# Substitutions in a minibinder against a HIT family protein

The target is a HIT family protein from Bacillota.

Target sequence: MFDILQKLQDDDICFGCYNFEHGDIFPDDGLIIYEDELIRCQFEKYPRATGQTIIVSKEHYEDISEMPLELGTYILKMTNRLIELHKEILGEEKVYFCTICDGKRNHLHFQLLPRLKGELGGYGHFVKEEGILMDYHENA

Starting binder: HEPLSAIIPRVVAAIRGGMPRRDFLRVIDALEARRQAIIDSGDDSAAARLRARQTHQAIIFLQLTFKFLRWPRGLPPDDDN

A model of the two together, with the target as the first chain:
Amino acid sequence: MFDILQKLQDDDICFGCYNFEHGDIFPDDGLIIYEDELIRCQFEKYPRATGQTIIVSKEHYEDISEMPLELGTYILKMTNRLIELHKEILGEEKVYFCTICDGKRNHLHFQLLPRLKGELGGYGHFVKEEGILMDYHENA
Amino acid sequence: HEPLSAIIPRVVAAIRGGMPRRDFLRVIDALEARRQAIIDSGDDSAAARLRARQTHQAIIFLQLTFKFLRWPRGLPPDDDN
Repeated sequence: MFDILQKLQDDDICFGCYNFEHGDIFPDDGLIIYEDELIRCQFEKYPRATGQTIIVSKEHYEDISEMPLELGTYILKMTNRLIELHKEILGEEKVYFCTICDGKRNHLHFQLLPRLKGELGGYGHFVKEEGILMDYHENA
Repeated sequence: HEPLSAIIPRVVAAIRGGMPRRDFLRVIDALEARRQAIIDSGDDSAAARLRARQTHQAIIFLQLTFKFLRWPRGLPPDDDN
């Protein structure tokens, strides 16, 4: 696994695209809420916020300027439903929606960051402690 | 106790296979009780706090998955099965 990641980086190949094409060879994506031919909605493995959720486009786009408007409309419909569910389940006051297009080969993804009552808002919510790996395999 | 890494895939498969809401709620109730038992134990170690957080996140994930897959276009009817 480590050797293939280094090879992909050396060859300037998008990890997300490779993973989708090769049957989820990075199995840490096992917290999939919903998936179809256009998107995958999944739980963040290293959550910075309770219930942090990600929507990933199956097709590779570097940022939203490359994304077809029809796909954007579809993603926003999914986002609306997920926000409604987050509020119902967590009772949180707000859910932040953003995309951060960093990295040498960015694979477009959107983040849903629930903010519970009493938590820091805005930048304070984003700069909380680094996310902790939620490794369910060794937690007995 | 069965690890979350075994529970989560099994419950997701059951949800996708049409698991009745009543059976799903029994799973959630069991996970809530498991989380509450950690809290009630008084163990405030980093490991116990991590286990409680992981259990809470699993509950949230399973609830999102169940509700989204069953009602992707709107809210469910009040008379769920």

All structures and effects on binding here are computed, and none has been tested experimentally.

## Trial 1: L4I, R51D, F61L, L64A

The binder's L4 touches target Y136, and R51 grazes N139. On binder helix 3, F61 and L64 share the target's I33 and F43. What happens when all four change?

Result: The set is predicted to be severely damaging, so the starting design remains the baseline. No reliable pose emerges. Shrinking two hydrophobic side chains may undermine the interface, though no substitution is isolated.

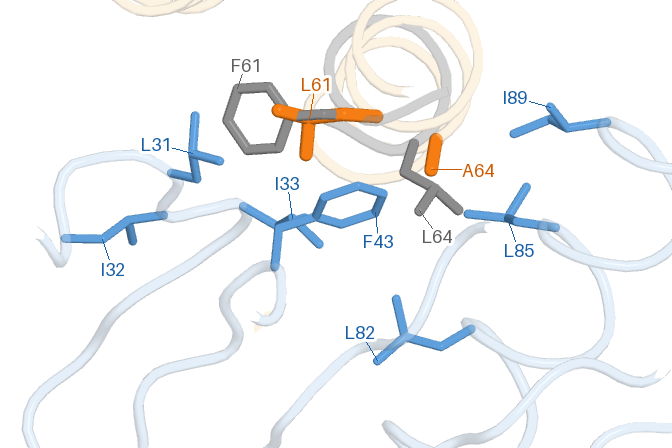
L64A and F61L overlaid on the earlier pose near target I33 and F43, with old side chains gray, new ones orange and target residues blue. The close-ups each come from a single predicted structure, whose polar contacts are dashed; the discussion ignores those that don't recur across predictions.

## Trial 2: S5K, R73L

In binder helix 1, S5 contacts target Y136 and H137, while R73 in helix 3 has no steady partner. How does replacing both fare?

Result: The pair is expected to help and becomes the baseline. K5 keeps both neighbors, and L73 reaches target R81, perhaps adding useful packing.

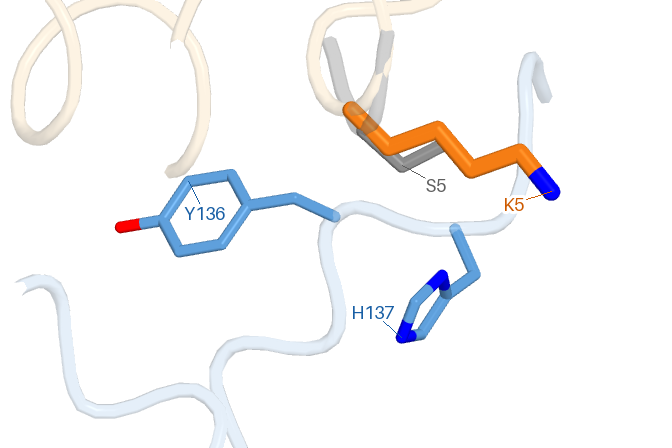
S5K beside target Y136 and H137.

## Trial 3: R51V, F68V

Binder R51 has no stable contact, whereas F68 lies against target Y34, M78, R81, L82 and L85. What does valine do at both positions?

Result: These substitutions are expected to hurt, and the baseline stands. V51 only brushes target A140. V68 reaches just I33 and Y34, probably too short to span the ring's hydrophobic site.

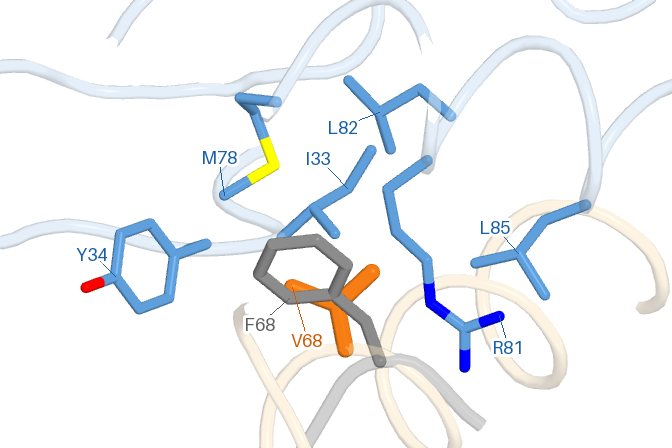
F68V among target Y34, M78, L82 and L85.

## Trial 4: L4R, H56F

Binder L4 rests on target Y136, and H56 skims T50 and L90. What follows from arginine and phenylalanine here?

Result: The pair is predicted to be damaging and is dropped. F56 settles against target T50 and L90, but binder positions 4 and 5 both lose Y136, which may outweigh that gain.

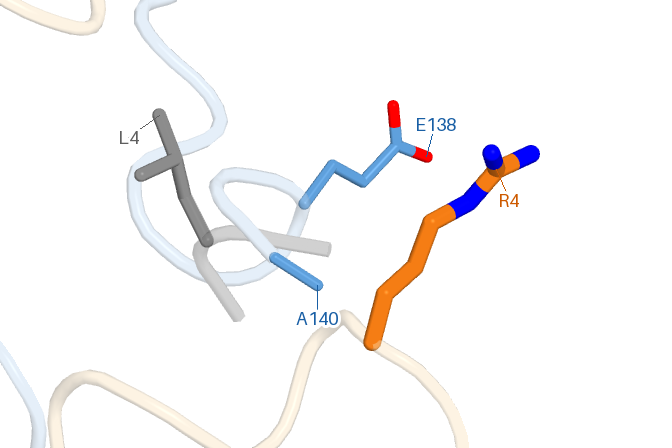
L4R near target E138 and A140, with the old binder overlaid on the new pose.

## Trial 5: L4I, Q54R, Q57W, L75A

Binder L4, Q54 and Q57 all touch target Y136. Q54 and Q57 also hydrogen-bond to the target backbone at D135 and G51, respectively, while loop residue L75 has no partner. What is the combined effect?

Result: This set is expected to hurt badly and is discarded. It yields no dependable pose. Tryptophan might crowd the site at G51, but the cause is unresolved.

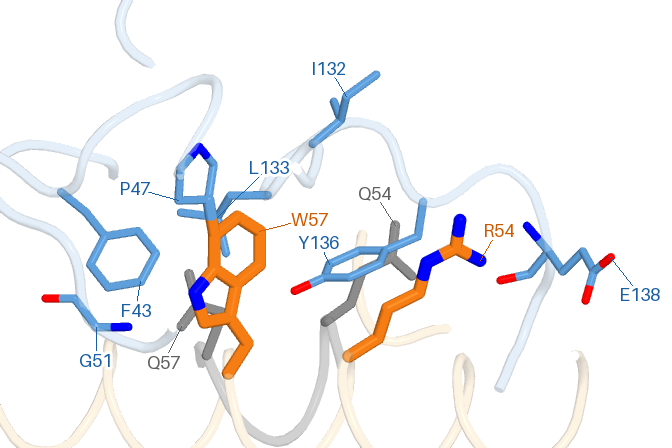
Q57W and Q54R near target F43, G51 and Y136.

## Trial 6: R53Y, P72I

Binder R53 hydrogen-bonds to the backbone of target P47 and touches M134, while P72 grazes R81. What do tyrosine and isoleucine bring?

Result: Predicted to be advantageous, both enter the baseline. Y53 meets target I132, and I72 covers Y34 and M78. Extra hydrophobic packing plausibly compensates for the contacts that helix 1 loses with Y136 and L31.

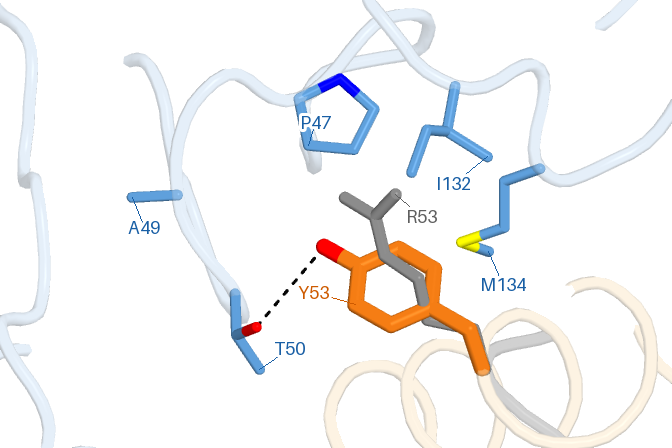
R53Y near target P47, I132 and M134.

## Trial 7: F61E, N81G

Binder F61 lies across target G30, L31, I32, I33 and F43, and the terminal N81 has no steady contact. How do glutamate and glycine compare?

Result: The pair is predicted to be highly damaging and is not kept. E61 hydrogen-bonds to target Y136 but leaves G30 through I33, and binder Q57 loses its bond to G51. A carboxylate probably suits this nonpolar surface poorly.

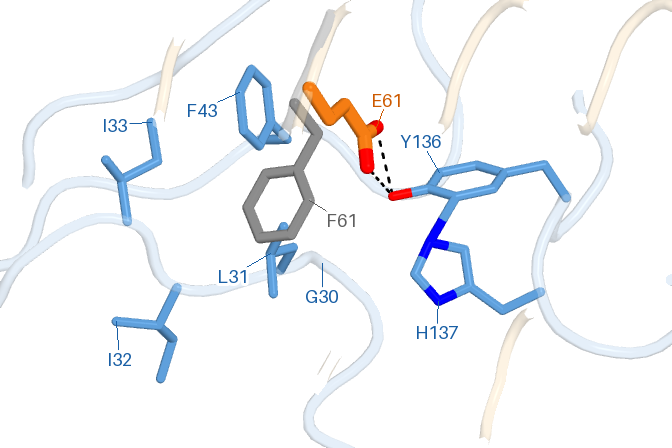
F61E among target L31, I33, F43 and Y136.

## Trial 8: K5G, F61D

Binder K5 now only brushes target D135, while F61 covers G30 through I33 and F43. What changes with two shorter residues?

Result: They are expected to hurt greatly, leaving the baseline unchanged. D61 retains only target F43, and binder Q57 again loses G51. Both acidic variants suggest that position 61 needs hydrophobic bulk, although each has a companion substitution.

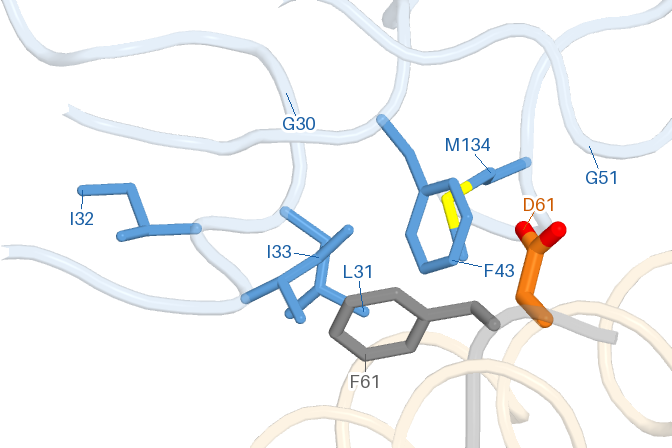
F61D near target L31, I33 and F43.

## Trial 9: I8R, Q63M

Binder I8 lightly touches target G30 and M134, and Q63 rests on I89. What comes of lengthening both?

Result: The pair is predicted to be tolerated, without displacing the baseline. M63 keeps target I89. R8 forms a salt bridge with D135 and hydrogen bonds to the D29 and G30 backbone, perhaps offset by losses such as binder R16's bond to target I32.

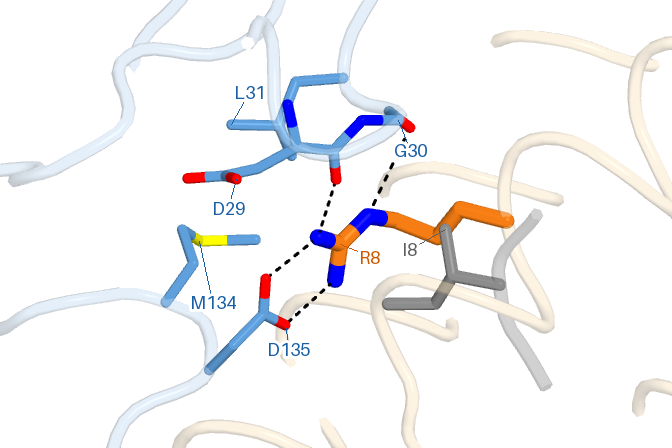
I8R beside target D29, G30 and D135.

## Trial 10: K5S, Y53W, Q54L, L73R

Binder Y53 touches target I132, and Q54 contacts M134 and bonds to the L133 backbone. K5 grazes D135, and L73 now lacks a partner. Where do four substitutions lead?

Result: They are expected to make little difference, so the baseline stays. W53 adds target P47 and a hydrogen bond to T50, while L54 gives up glutamine's contacts. These changes may cancel.

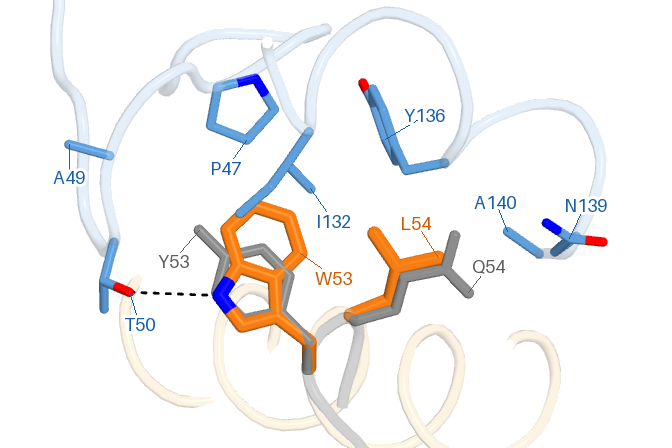
Y53W and Q54L near target P47, T50, I132 and Y136.

## Trial 11: P3K, Q57S, L64M, D79Y

Binder Q57 bonds to target G51 and touches F43, T50 and M134. L64 sits among I33, F43, L85, H86 and I89, while the binder's P3 and D79 lack partners. How does this set fare?

Result: It is predicted to be tolerated but is not adopted. M64 keeps every neighbor except I33, consistent with its similar hydrophobic character. S57 touches only target Y136, so the G51 bond appears dispensable here.

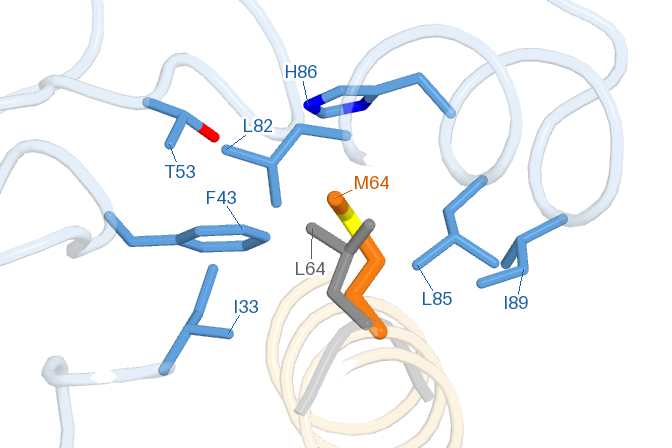
L64M among target F43, L85, H86 and I89.

## Trial 12: R34E, Q63D

R34 in binder helix 2 has no target partner, and Q63 touches target I89. What if both become acidic?

Result: The predicted effect is neutral, and the baseline holds. E34 stays free and D63 still touches I89, suggesting that position 63 accepts varied chemistry.

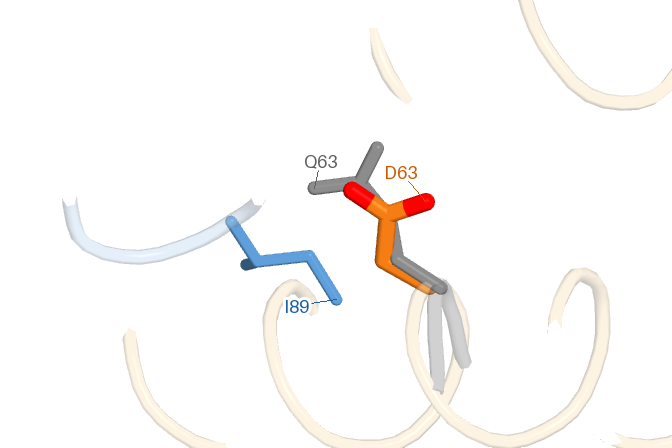
Q63D beside target I89.

## Trial 13: I60V, W71Y

Binder I60 contacts target F43, I89 and L90, while W71 covers K77, M78 and R81. What does trimming both do?

Result: Trimming is expected to hurt, so neither substitution is kept. V60 retains its neighbors, but Y71 holds only R81. The smaller ring is a likely cause, though valine may also fill its site less well.

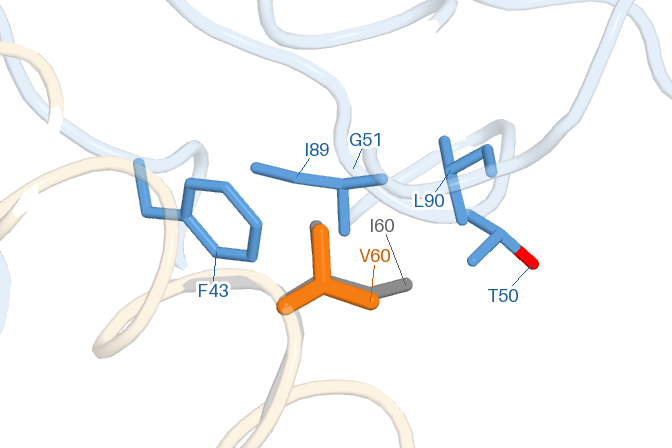
I60V near target F43, I89 and L90.

## Trial 14: V12A, N81F

Binder V12 just reaches target G30, and binder N81 has no lasting contact. How do alanine and phenylalanine fare?

Result: Both together are predicted to be tolerated, and the baseline remains. Neither new residue engages the target steadily, which probably explains the indifference.

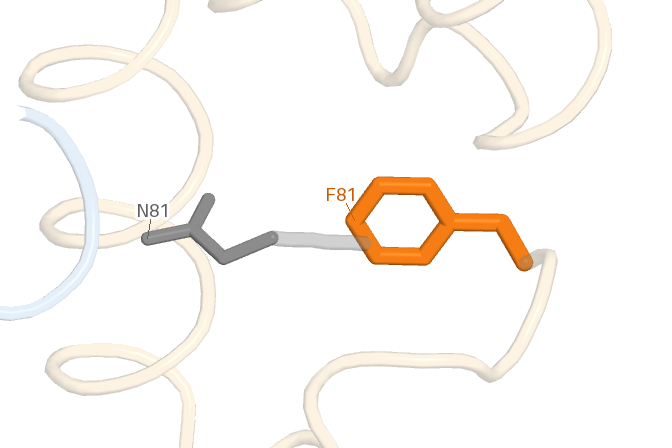
N81F, with the old binder overlaid on the new pose and no target residue close enough to draw.

## Trial 15: Y53N, Q57L, F68H, D78L

Binder Y53 touches target I132, Q57 bonds to G51, and D78 grazes E88. F68 fills the site lined by target I33, Y34, M78, R81, L82 and L85. What happens when all are replaced?

Result: The combination is predicted to be very damaging and is set aside. No credible pose is found. Polar histidine may suit the hydrophobic site poorly, but the other substitutions could contribute.

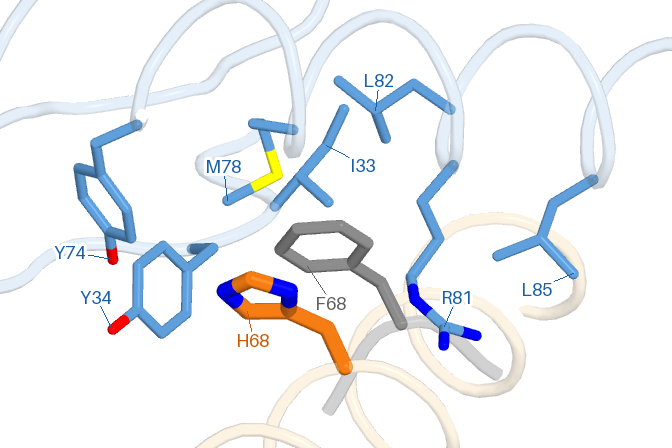
F68H among target Y34, M78, L82 and L85.

## Trial 16: K5S, A46E, L73R, P77D

Binder K5 brushes target D135, while A46, L73 and P77 have no steady partners. What comes of restoring S5 and R73 and adding two acids?

Result: This set is expected to help and becomes the baseline. None of the new residues holds a target contact. Binder L69 gains target Y34, but it also does so in neutral trials, so the contacts leave the improvement unexplained.

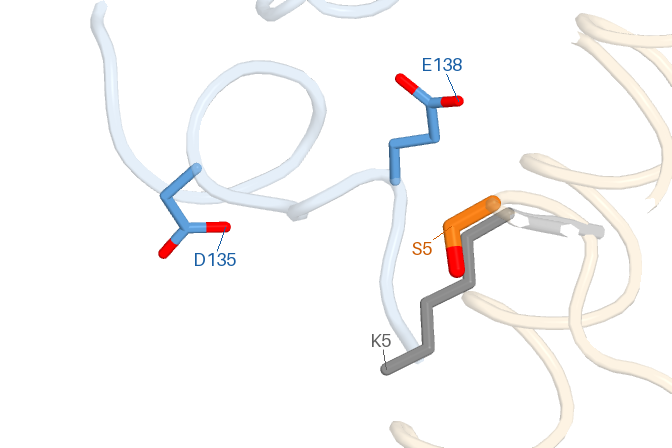
K5S near target D135 and E138.

## Trial 17: L50E, A52E

In binder helix 3, L50 skims target H137 and A52 has no partner. What do two glutamates do?

Result: They are predicted to be tolerated, with the baseline unchanged. Neither contacts the target steadily, so their charges probably remain in solvent.

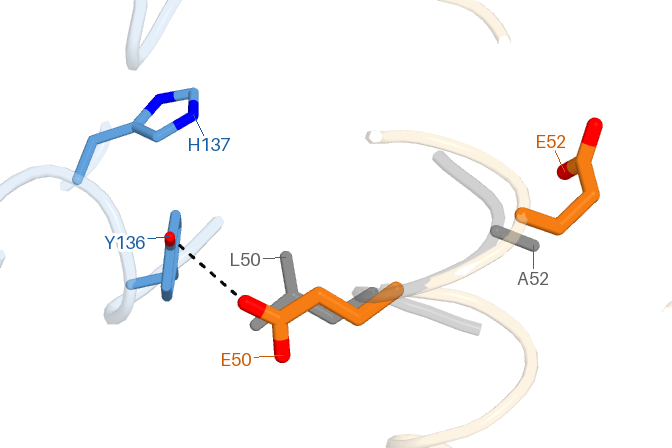
L50E and A52E near target Y136 and H137.

## What this target wants

The best design comes from trial 16 and is predicted to be far better than the start, with a confidently modelled interface. It carries A46E, R53Y, P72I and P77D.

Final binder: HEPLSAIIPRVVAAIRGGMPRRDFLRVIDALEARRQAIIDSGDDSEAARLRAYQTHQAIIFLQLTFKFLRWIRGLPDDDDN

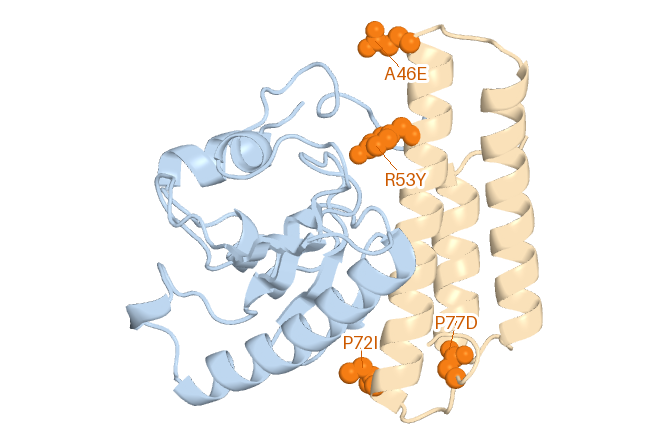
The final complex, with the target pale blue, the binder pale orange and side chains that differ from the start as orange spheres.

The predictions favor a hydrophobic face on binder helix 3. Phenylalanine suits position 61, against target L31, I32, I33 and F43, and position 68, against Y34, M78, L82 and L85. Isoleucine at 60 and leucine or methionine at 64 cover target F43 and I89. W71 and I72 extend the face over target M78, and an aromatic residue fits at binder position 53.

Around this core, binder R16 and Q57 hydrogen-bond to the target backbone, and K67 pairs with target E88. Binder position 63 and residues outside the interface appear more permissive.

Since substitutions came in groups, individual effects remain inferences. The predictions argue most against acids at binder position 61, smaller or polar residues at 68, and shrinking several core side chains together.